The target is a PilZ domain-containing protein from Methylobacterium.

Target sequence: MDNQRNARRVSVNLNGRISVAGHPAIPCVVHDMSRWGVRLRLVGTDRVPSAFTLTIDATDKVIGCETVWKNADEIGALTDLME

Starting nanobody (numbered sequentially, like the target): QVQLQESGGGLVQPGGSLRLSCAASGFTFSSYFMYWVRQAPEKGLEWVSTILTDGRDKYYKDSVKGRFTVSRDNAKNTLYLQMNSLKPEDAAQYYCATSEPYSVDPDYRGQGTQVTVSS

The two are predicted to dock like this:
């Protein structure tokens, strides 16, 4: 049973928004969620700093995030679960 | 099948330097993001650095920026971490890691190499 971690990653496709100080919120899609973090898709990843706040549109849940990689249209980030 | 073997740890004084290496096999190394993570006693696993597939895009935890440099040699299937200006809080077991291409989870990691910083 070596795929327990893969089964715990959930493709979610949730709408969200990224908060950046001094900037309008940046819309994004949360592609995947796990206990470690999120994979986000958005336009203009170069606008997003290493630390940011993600809000899930449907629930208004606020999640602190730390960028661990990004490319032109995606960000991988660790999450700080706010419970 | 995925195999990662870290080396290069040791005991250094504060302000010292170490260079860690990670030999990779069992997967197409050049196609995967690579990570360094670390774990100090009685602490959780902490992300340190990420390097993307071509070796040019690099990311660091803020507390190590300017002191640590990640690099990779895709021809040798080897990941490196150059650690300068080491501090007592950097003491930890260091692991190289990789994940499935669409994930941030460090699902695959080696046995680690110990870095100890003491006077």
């Amino acid at each position: 049973m070596d795929n327990q971690r893969n089964a715990r990653r959930v493709s979610v496709n949730l709408n969200g928004r990224i908060s950046v100080a001094g900037h309008p919120a940046i819309p994004c899609v949360v592609h995947d969620m796990s206990r470690w973090g999120v994979r986000l898709r958005l336009v203009g990843t170069d606008r997003v700093p290493s630390a940011f706040t993600l809000t899930i549109d449907a629930t208004d849940k606020v999640i602190g995030c730390e960028t661990v990689w990004k490319n032109a249209d995606e960000i991988g980030a660790l999450t700080d679960l706010m419970e | 099948q995925v195999q990662l073997q870290e080396s290069g740890g040791g005991l250094v004084q504060p302000g010292g330097s170490l260079r860690l290496s990670c030999a990779a096999s069992g997967f197409t190394f050049s196609s995967y993001f690579m990570y360094w993570v670390r774990q100090a006693p009685e602490k959780g696993l902490e992300w340190v650095s990420t390097i993307l597939t071509d070796g040019r895009d690099k990311y660091y935890k803020d507390s190590v920026k300017g002191r640590f440099t990640v690099s990779r040699d895709n021809a040798k299937n080897t990941l490196y971490l150059q650690m300068n200006s080491l501090k007592p809080e950097d003491a930890a077991q260091y692991y190289c890691a990789t994940s499935e291409p669409y994930s941030v989870d460090p699902d695959y990691r080696g046995q680690g190499t110990q870095v100890t910083v003491s006077s």

All structures and binding outcomes here are computed predictions, not measurements.

## Step 1: T50I/E100A/Y108A

With T50I/E100A/Y108A, the binder is predicted to bind less tightly than the starting design, which remains the template for further swaps. Binder Thr50 hydrogen-bonds to the backbone of target Val68, while Glu100 and Tyr108 only graze the target. The variant cannot be placed reliably, but isoleucine's lack of a hydroxyl is a plausible cost.

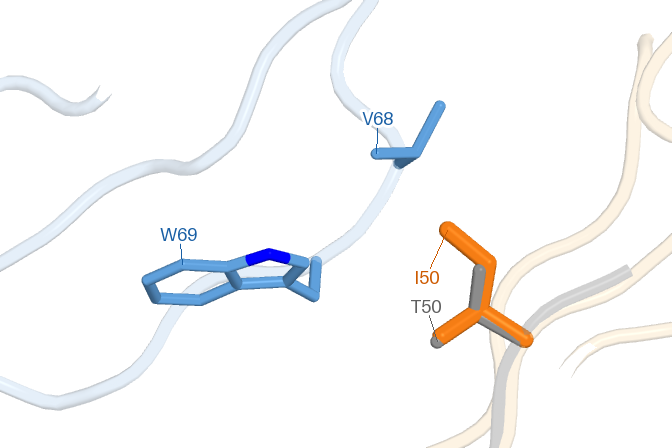
T50I overlaid on the template's pose near target Val68 and Trp69, with the old side chain gray, the new one orange and target residues blue. Throughout, dashed lines are the polar contacts of just the one model drawn; the description keeps to bonds found in a majority of the models.

## Step 2: Y102E/P106Y

On this prediction, Y102E/P106Y would leave binding about the same, so the template stays. Binder Tyr106 keeps proline's contact with target Trp36 and also reaches Leu78. Binder Glu102 lies against target Arg39, as the tyrosine does, and adds a backbone hydrogen bond, but sits near the like charge of target Glu74. Gains and costs may cancel.

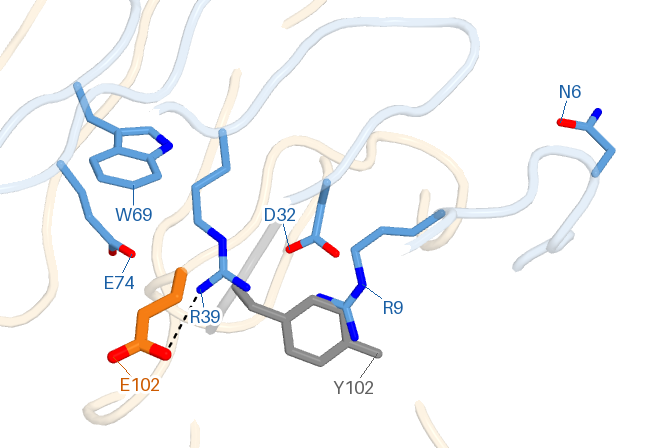
Y102E with target Asn6, Arg9, Asp32, Arg39, Trp69 and Glu74.

## Step 3: F33L/Y102E

Carrying F33L/Y102E, the binder is expected to bind worse than the template. Its placement is uncertain. In the template, binder Phe33 rests on target Trp69 and binder Tyr102 on target Arg39. Leucine may cover the indole less well than a ring does, though a cost from Y102E cannot be excluded.

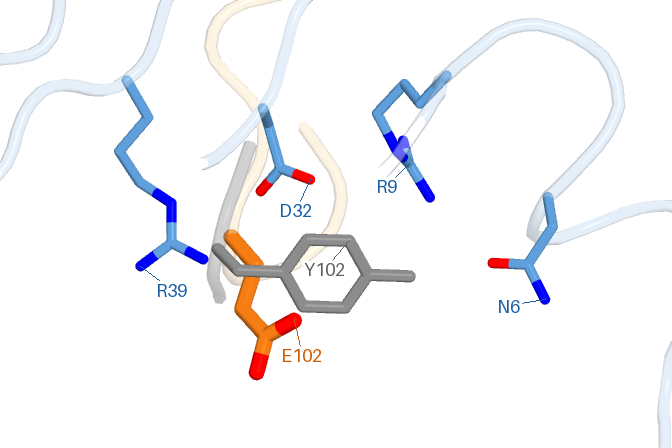
Y102E with target Asn6, Arg9, Asp32 and Arg39.

## Step 4: Y35V/Y59D

In the presence of Y35V/Y59D, modelled binding appears diminished. Both binder tyrosines contact target Trp69, and Tyr59 also covers target Val68 and hydrogen-bonds to the Lys70 backbone. No dependable pose emerges, but the shorter replacements probably leave this nonpolar patch poorly covered.

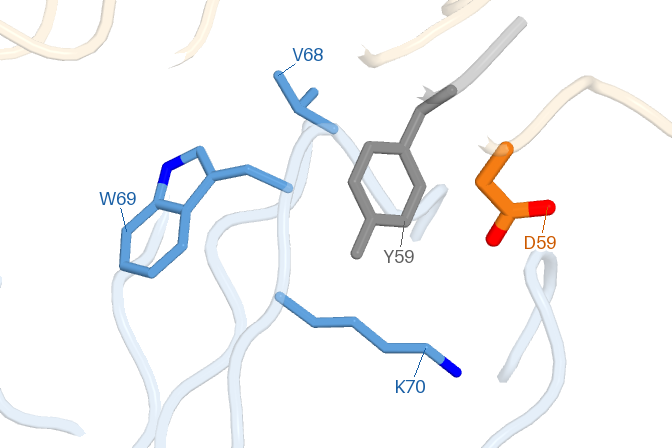
Y59D with target Val68, Trp69 and Lys70.

## Step 5: Y59S/V104P

Under Y59S/V104P, predicted affinity goes down. In the template, binder Val104 nestles among target Trp36, Gly37, Val68, Trp69 and Gly76. Proline could distort this part of CDR3, while serine gives up the ring of binder Tyr59. Without a reliable pose, both explanations remain inferences.

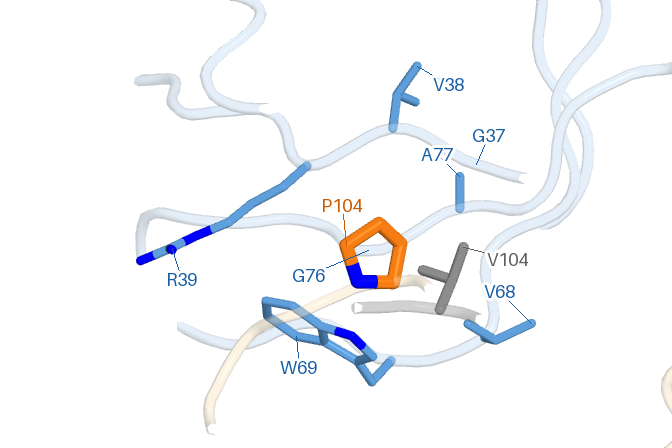
V104P with target Gly37, Val38, Arg39, Val68, Trp69, Gly76 and Ala77.

## Step 6: F33D/E100G/D107E

With F33D/E100G/D107E, the binder is predicted to bind less tightly. The swaps replace the ring against target Trp69 with a charge, put a flexible glycine at a marginal contact, and lengthen the acid that pairs with target Arg9. The new contacts are unresolved, though a carboxylate seems a poor partner for an indole face.

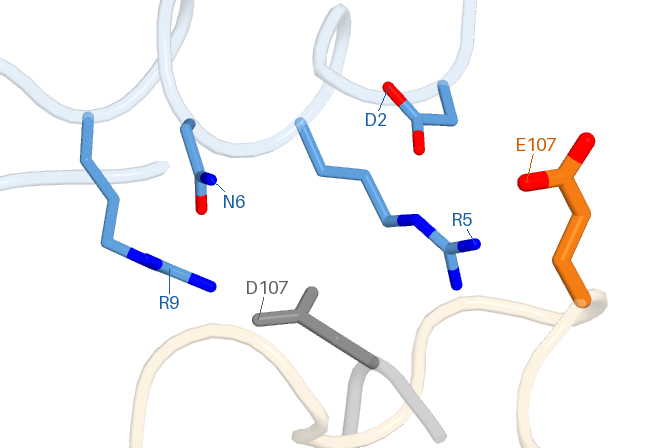
D107E overlaid on the template's pose, with target Asp2, Arg5, Asn6 and Arg9.

## Step 7: F33Y/P101Y/Y102N

On this prediction, F33Y/P101Y/Y102N would make binding stronger, and the variant becomes the template. Binder Tyr33 keeps a ring on target Trp69, which binder Thr50 and Leu52 now also contact. Binder Tyr101 forms a backbone hydrogen bond to target Arg39, where proline has no steady contact. These gains may outweigh the lighter touch of binder Asn102 on Arg39 and the lost contact between binder Asp107 and target Arg5.

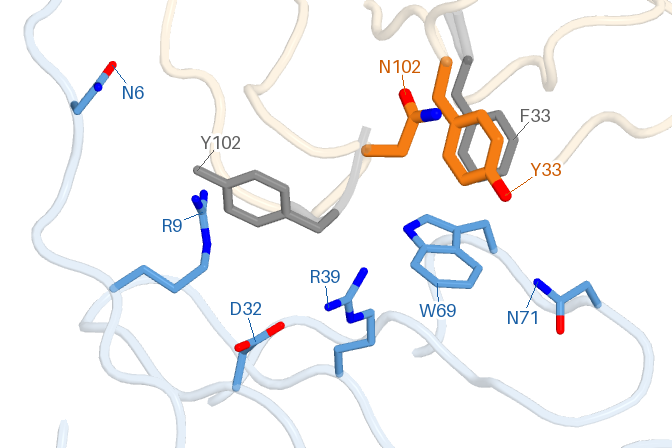
Y102N and F33Y with target Asn6, Arg9, Asp32, Arg39, Trp69 and Asn71.

## Step 8: Y35L/L52T/D107H

Carrying Y35L/L52T/D107H, the binder is expected to bind far worse than the new template. Binder Tyr35 and Leu52 both border target Trp69, and binder Asp107 forms a salt bridge with target Arg9. The variant has no trustworthy placement, but shrinking two side chains and removing the acid could weaken both regions at once.

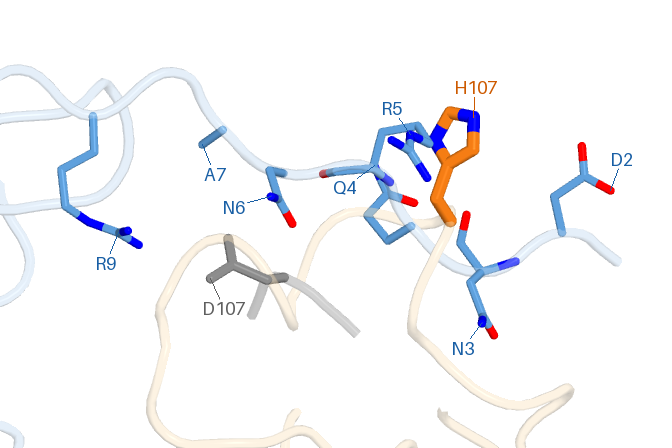
D107H overlaid on the template's pose, with target Asp2 through Ala7 and Arg9.

## Step 9: Y33F/N102Y/D105N

In the presence of Y33F/N102Y/D105N, modelled binding appears greatly diminished. Two swaps restore starting residues, and the third neutralizes binder Asp105, which pairs with target Arg9 and hydrogen-bonds to Ser34. The variant's pose is uncertain, and the old contacts do not settle why the loss is so large.

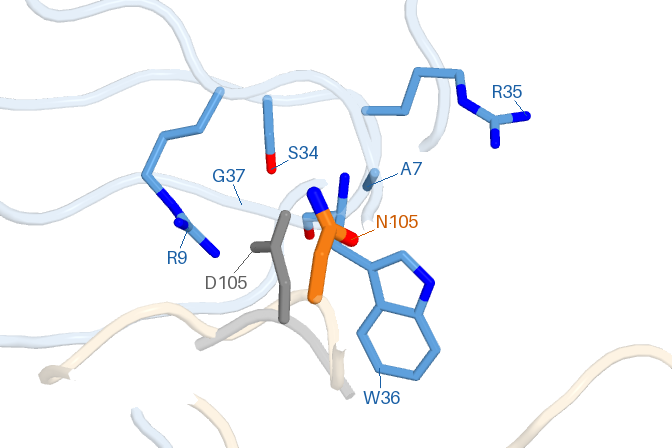
D105N overlaid on the template's pose, with target Ala7, Arg9 and Ser34 through Gly37.

## Step 10: Y59I/Y108N

Under Y59I/Y108N, predicted affinity goes down. Binder Tyr59 lies across target Val68, Trp69 and Lys70 and bonds to the Lys70 backbone, whereas isoleucine only brushes Thr67, Val68 and Trp69. Binder Leu52 also loses Trp69. Binder position 108 gives up just a faint contact with target Asn3, so Y59I is the likelier cause.

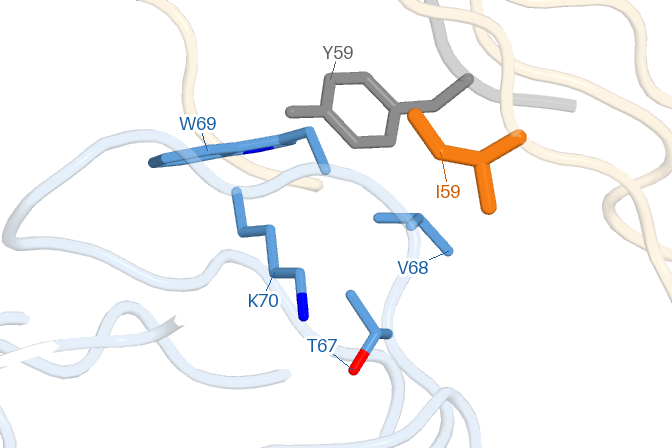
Y59I with target Thr67, Val68, Trp69 and Lys70.

## Step 11: Y33A/N102V/D107H

With Y33A/N102V/D107H, the binder is predicted to bind far less tightly. Alanine removes a ring from beside target Trp69, histidine removes an acid paired with target Arg9, and valine replaces a lightly engaged asparagine. The first two look more costly, although the variant cannot be positioned with confidence.

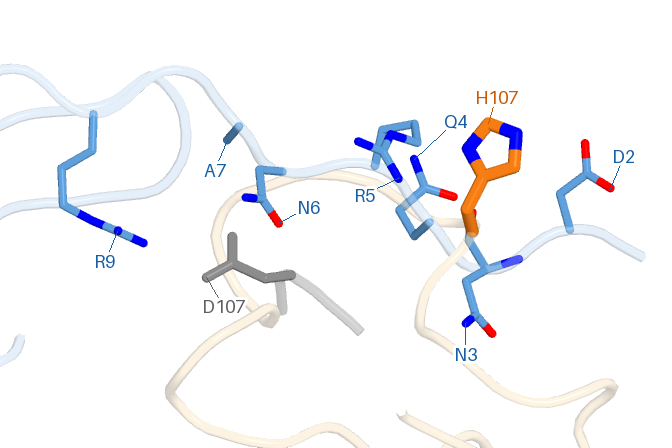
D107H overlaid on the template's pose, with target Asp2 through Ala7 and Arg9.

## Step 12: T28A/E100P/P106F

On this prediction, T28A/E100P/P106F would make binding much stronger, and all three swaps enter the template. Binder Phe106 spans target Trp36 and Leu78, where proline meets only Trp36. Neither Ala28 nor Pro100 of the binder makes steady contact, though proline may shape CDR3.

Nearby, binder Val104 gains a backbone hydrogen bond to target Ser34, and binder Asp107 a salt bridge to target Arg35. Binder Asp105 loses its polar bonds to target Arg9 and Ser34 and simply leans on Ser34. Wider nonpolar contact and a resettled loop may both contribute, but no swap is isolated.

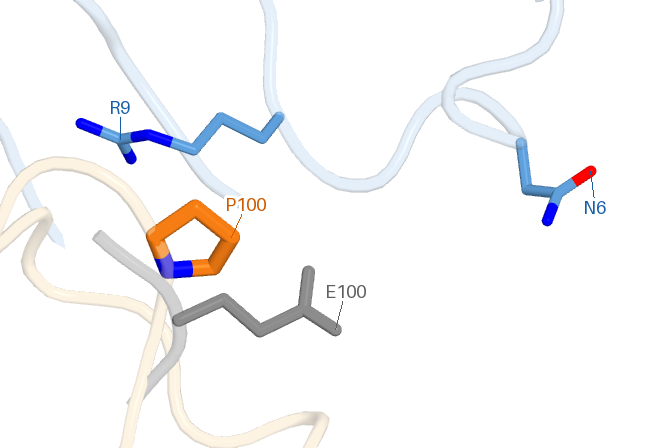
E100P with target Asn6 and Arg9.

## Step 13: Y35D/Y59E/Y101L

Carrying Y35D/Y59E/Y101L, the binder is expected to bind far worse than the template. Acids replace two rings that flank target Trp69, probably sacrificing both packing and hydrogen bonds. Binder Tyr101 has a backbone hydrogen bond with target Arg39, but the model is too uncertain to show whether leucine keeps it.

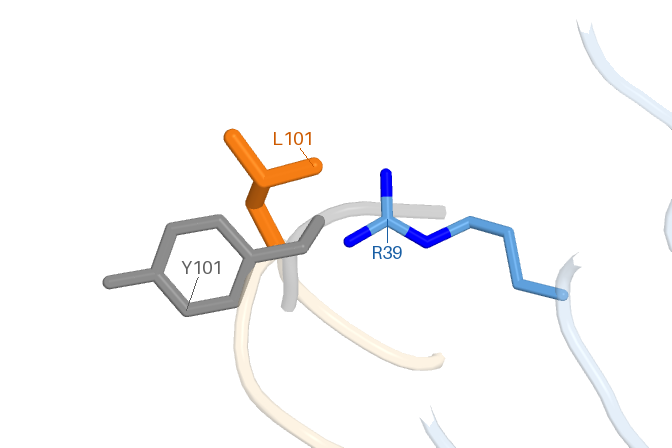
Y101L overlaid on the template's pose, with target Arg39.

## Step 14: Y33V/Y59R/F106L

In the presence of Y33V/Y59R/F106L, modelled binding appears sharply diminished. The binder loses three rings: Tyr33, which by now bonds to target Asn71 as well as touching Trp69; Tyr59, on target Val68 and Trp69; and Phe106, on target Trp36 and Leu78. No reliable pose results, and lost aromatic surface is a likely reason for the drop.

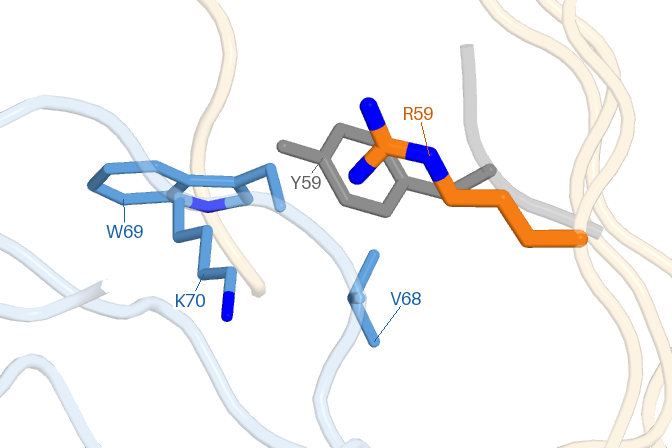
Y59R with target Val68, Trp69 and Lys70.

## Step 15: N102Q/S103E/F106I

Under N102Q/S103E/F106I, predicted affinity goes down steeply. Binder Gln102 lacks the backbone hydrogen bond that Asn102 makes with target Trp69 in this template. Binder Ile106 keeps target Trp36 but misses Leu78, and binder Val104 loses target Ala77. Two salt bridges appear, from binder Glu103 to target Arg9 (replacing serine's hydrogen bond) and from binder Lys61 to target Glu66. They apparently cannot offset the poorer fit.

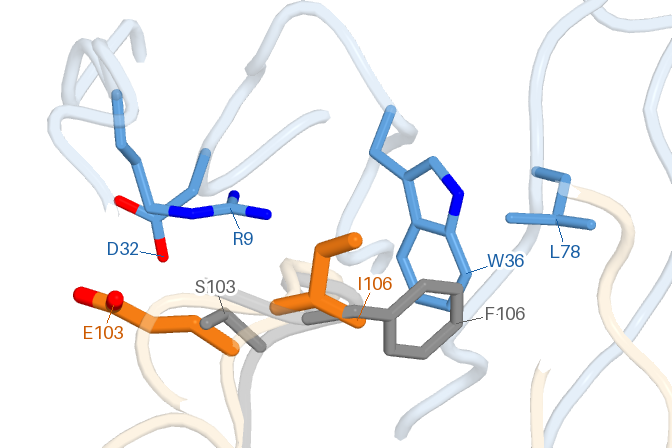
S103E and F106I with target Arg9, Asp32, Trp36 and Leu78.

## Step 16: L52F/S103T/D107A

With L52F/S103T/D107A, the binder is predicted to bind far less tightly. Binder Ala107 still touches target Trp36 but loses aspartate's salt bridges to Arg8 and Arg35. Binder Thr103 meets target Asp32 instead of bonding to Arg9, and binder Asn102 loses its bond to target Trp69. Binder Phe52 preserves leucine's contact with Trp69, so the polar losses seem the better explanation.

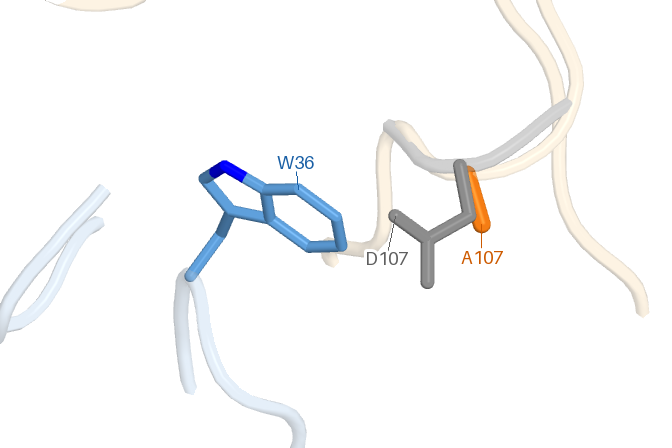
D107A beside target Trp36, with the template overlaid on the new pose.

## Step 17: D105Y/Y108N

On this prediction, D105Y/Y108N would make binding stronger, and both swaps are kept. Where binder Asp105 touches only target Ser34, tyrosine contacts Ala7, Arg8, Arg9, Ser34 and Trp36 and hydrogen-bonds to the Ala7 backbone. Binder Tyr101 loses its bond to target Arg39, and binder Asp107 its packing against target Arg8. Binder position 108 has no steady contact before or after, so the broad reach of Tyr105 probably explains the gain, though it is not tested alone.

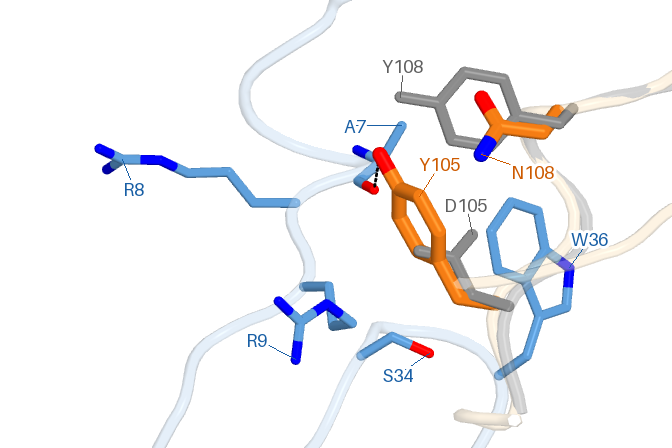
D105Y and Y108N with target Ala7, Arg8, Arg9, Ser34 and Trp36.

## Final design

The best design comes from step 17 and carries T28A/F33Y/E100P/P101Y/Y102N/D105Y/P106F/Y108N. It is predicted to bind far better than the start, with a confidently modelled interface.

Final sequence: QVQLQESGGGLVQPGGSLRLSCAASGFAFSSYYMYWVRQAPEKGLEWVSTILTDGRDKYYKDSVKGRFTVSRDNAKNTLYLQMNSLKPEDAAQYYCATSPYNSVYFDNRGQGTQVTVSS

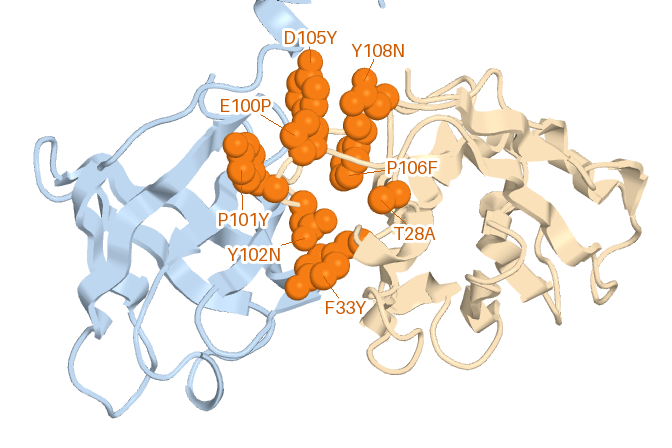
The final complex, with the target pale blue, the binder pale orange and side chains that differ from the start as orange spheres.

## What the target wants

Because the swaps come in groups, preferences at single positions are inferred. The predictions favor an aromatic enclosure for target Trp69, built from binder Tyr33, Tyr35 and Tyr59 with support from Leu52. Hydrogen bonds from binder Thr50, Tyr59 and Asn102 secure the same target stretch, Val68 to Lys70.

Around target Trp36 and Leu78, they favor broad nonpolar contact from binder Phe106, alongside framework Leu45 and Trp47. Both rings tried at binder position 106 reach Leu78, whereas proline and isoleucine do not. Compact binder Val104 fits against target Gly37 and Gly76, and binder Tyr105 extends a ring and hydroxyl toward target Ala7 to Arg9. At the polar edge, the favored designs keep a small serine at binder position 103 and aspartate at 107, although their partners shift between models.

The predictions argue against acidic, small or aliphatic replacements for the rings around target Trp69, and against arginine at binder position 59, proline at 104 or replacing Asp107. They also disfavor gaining salt bridges at the expense of close packing and backbone hydrogen bonds.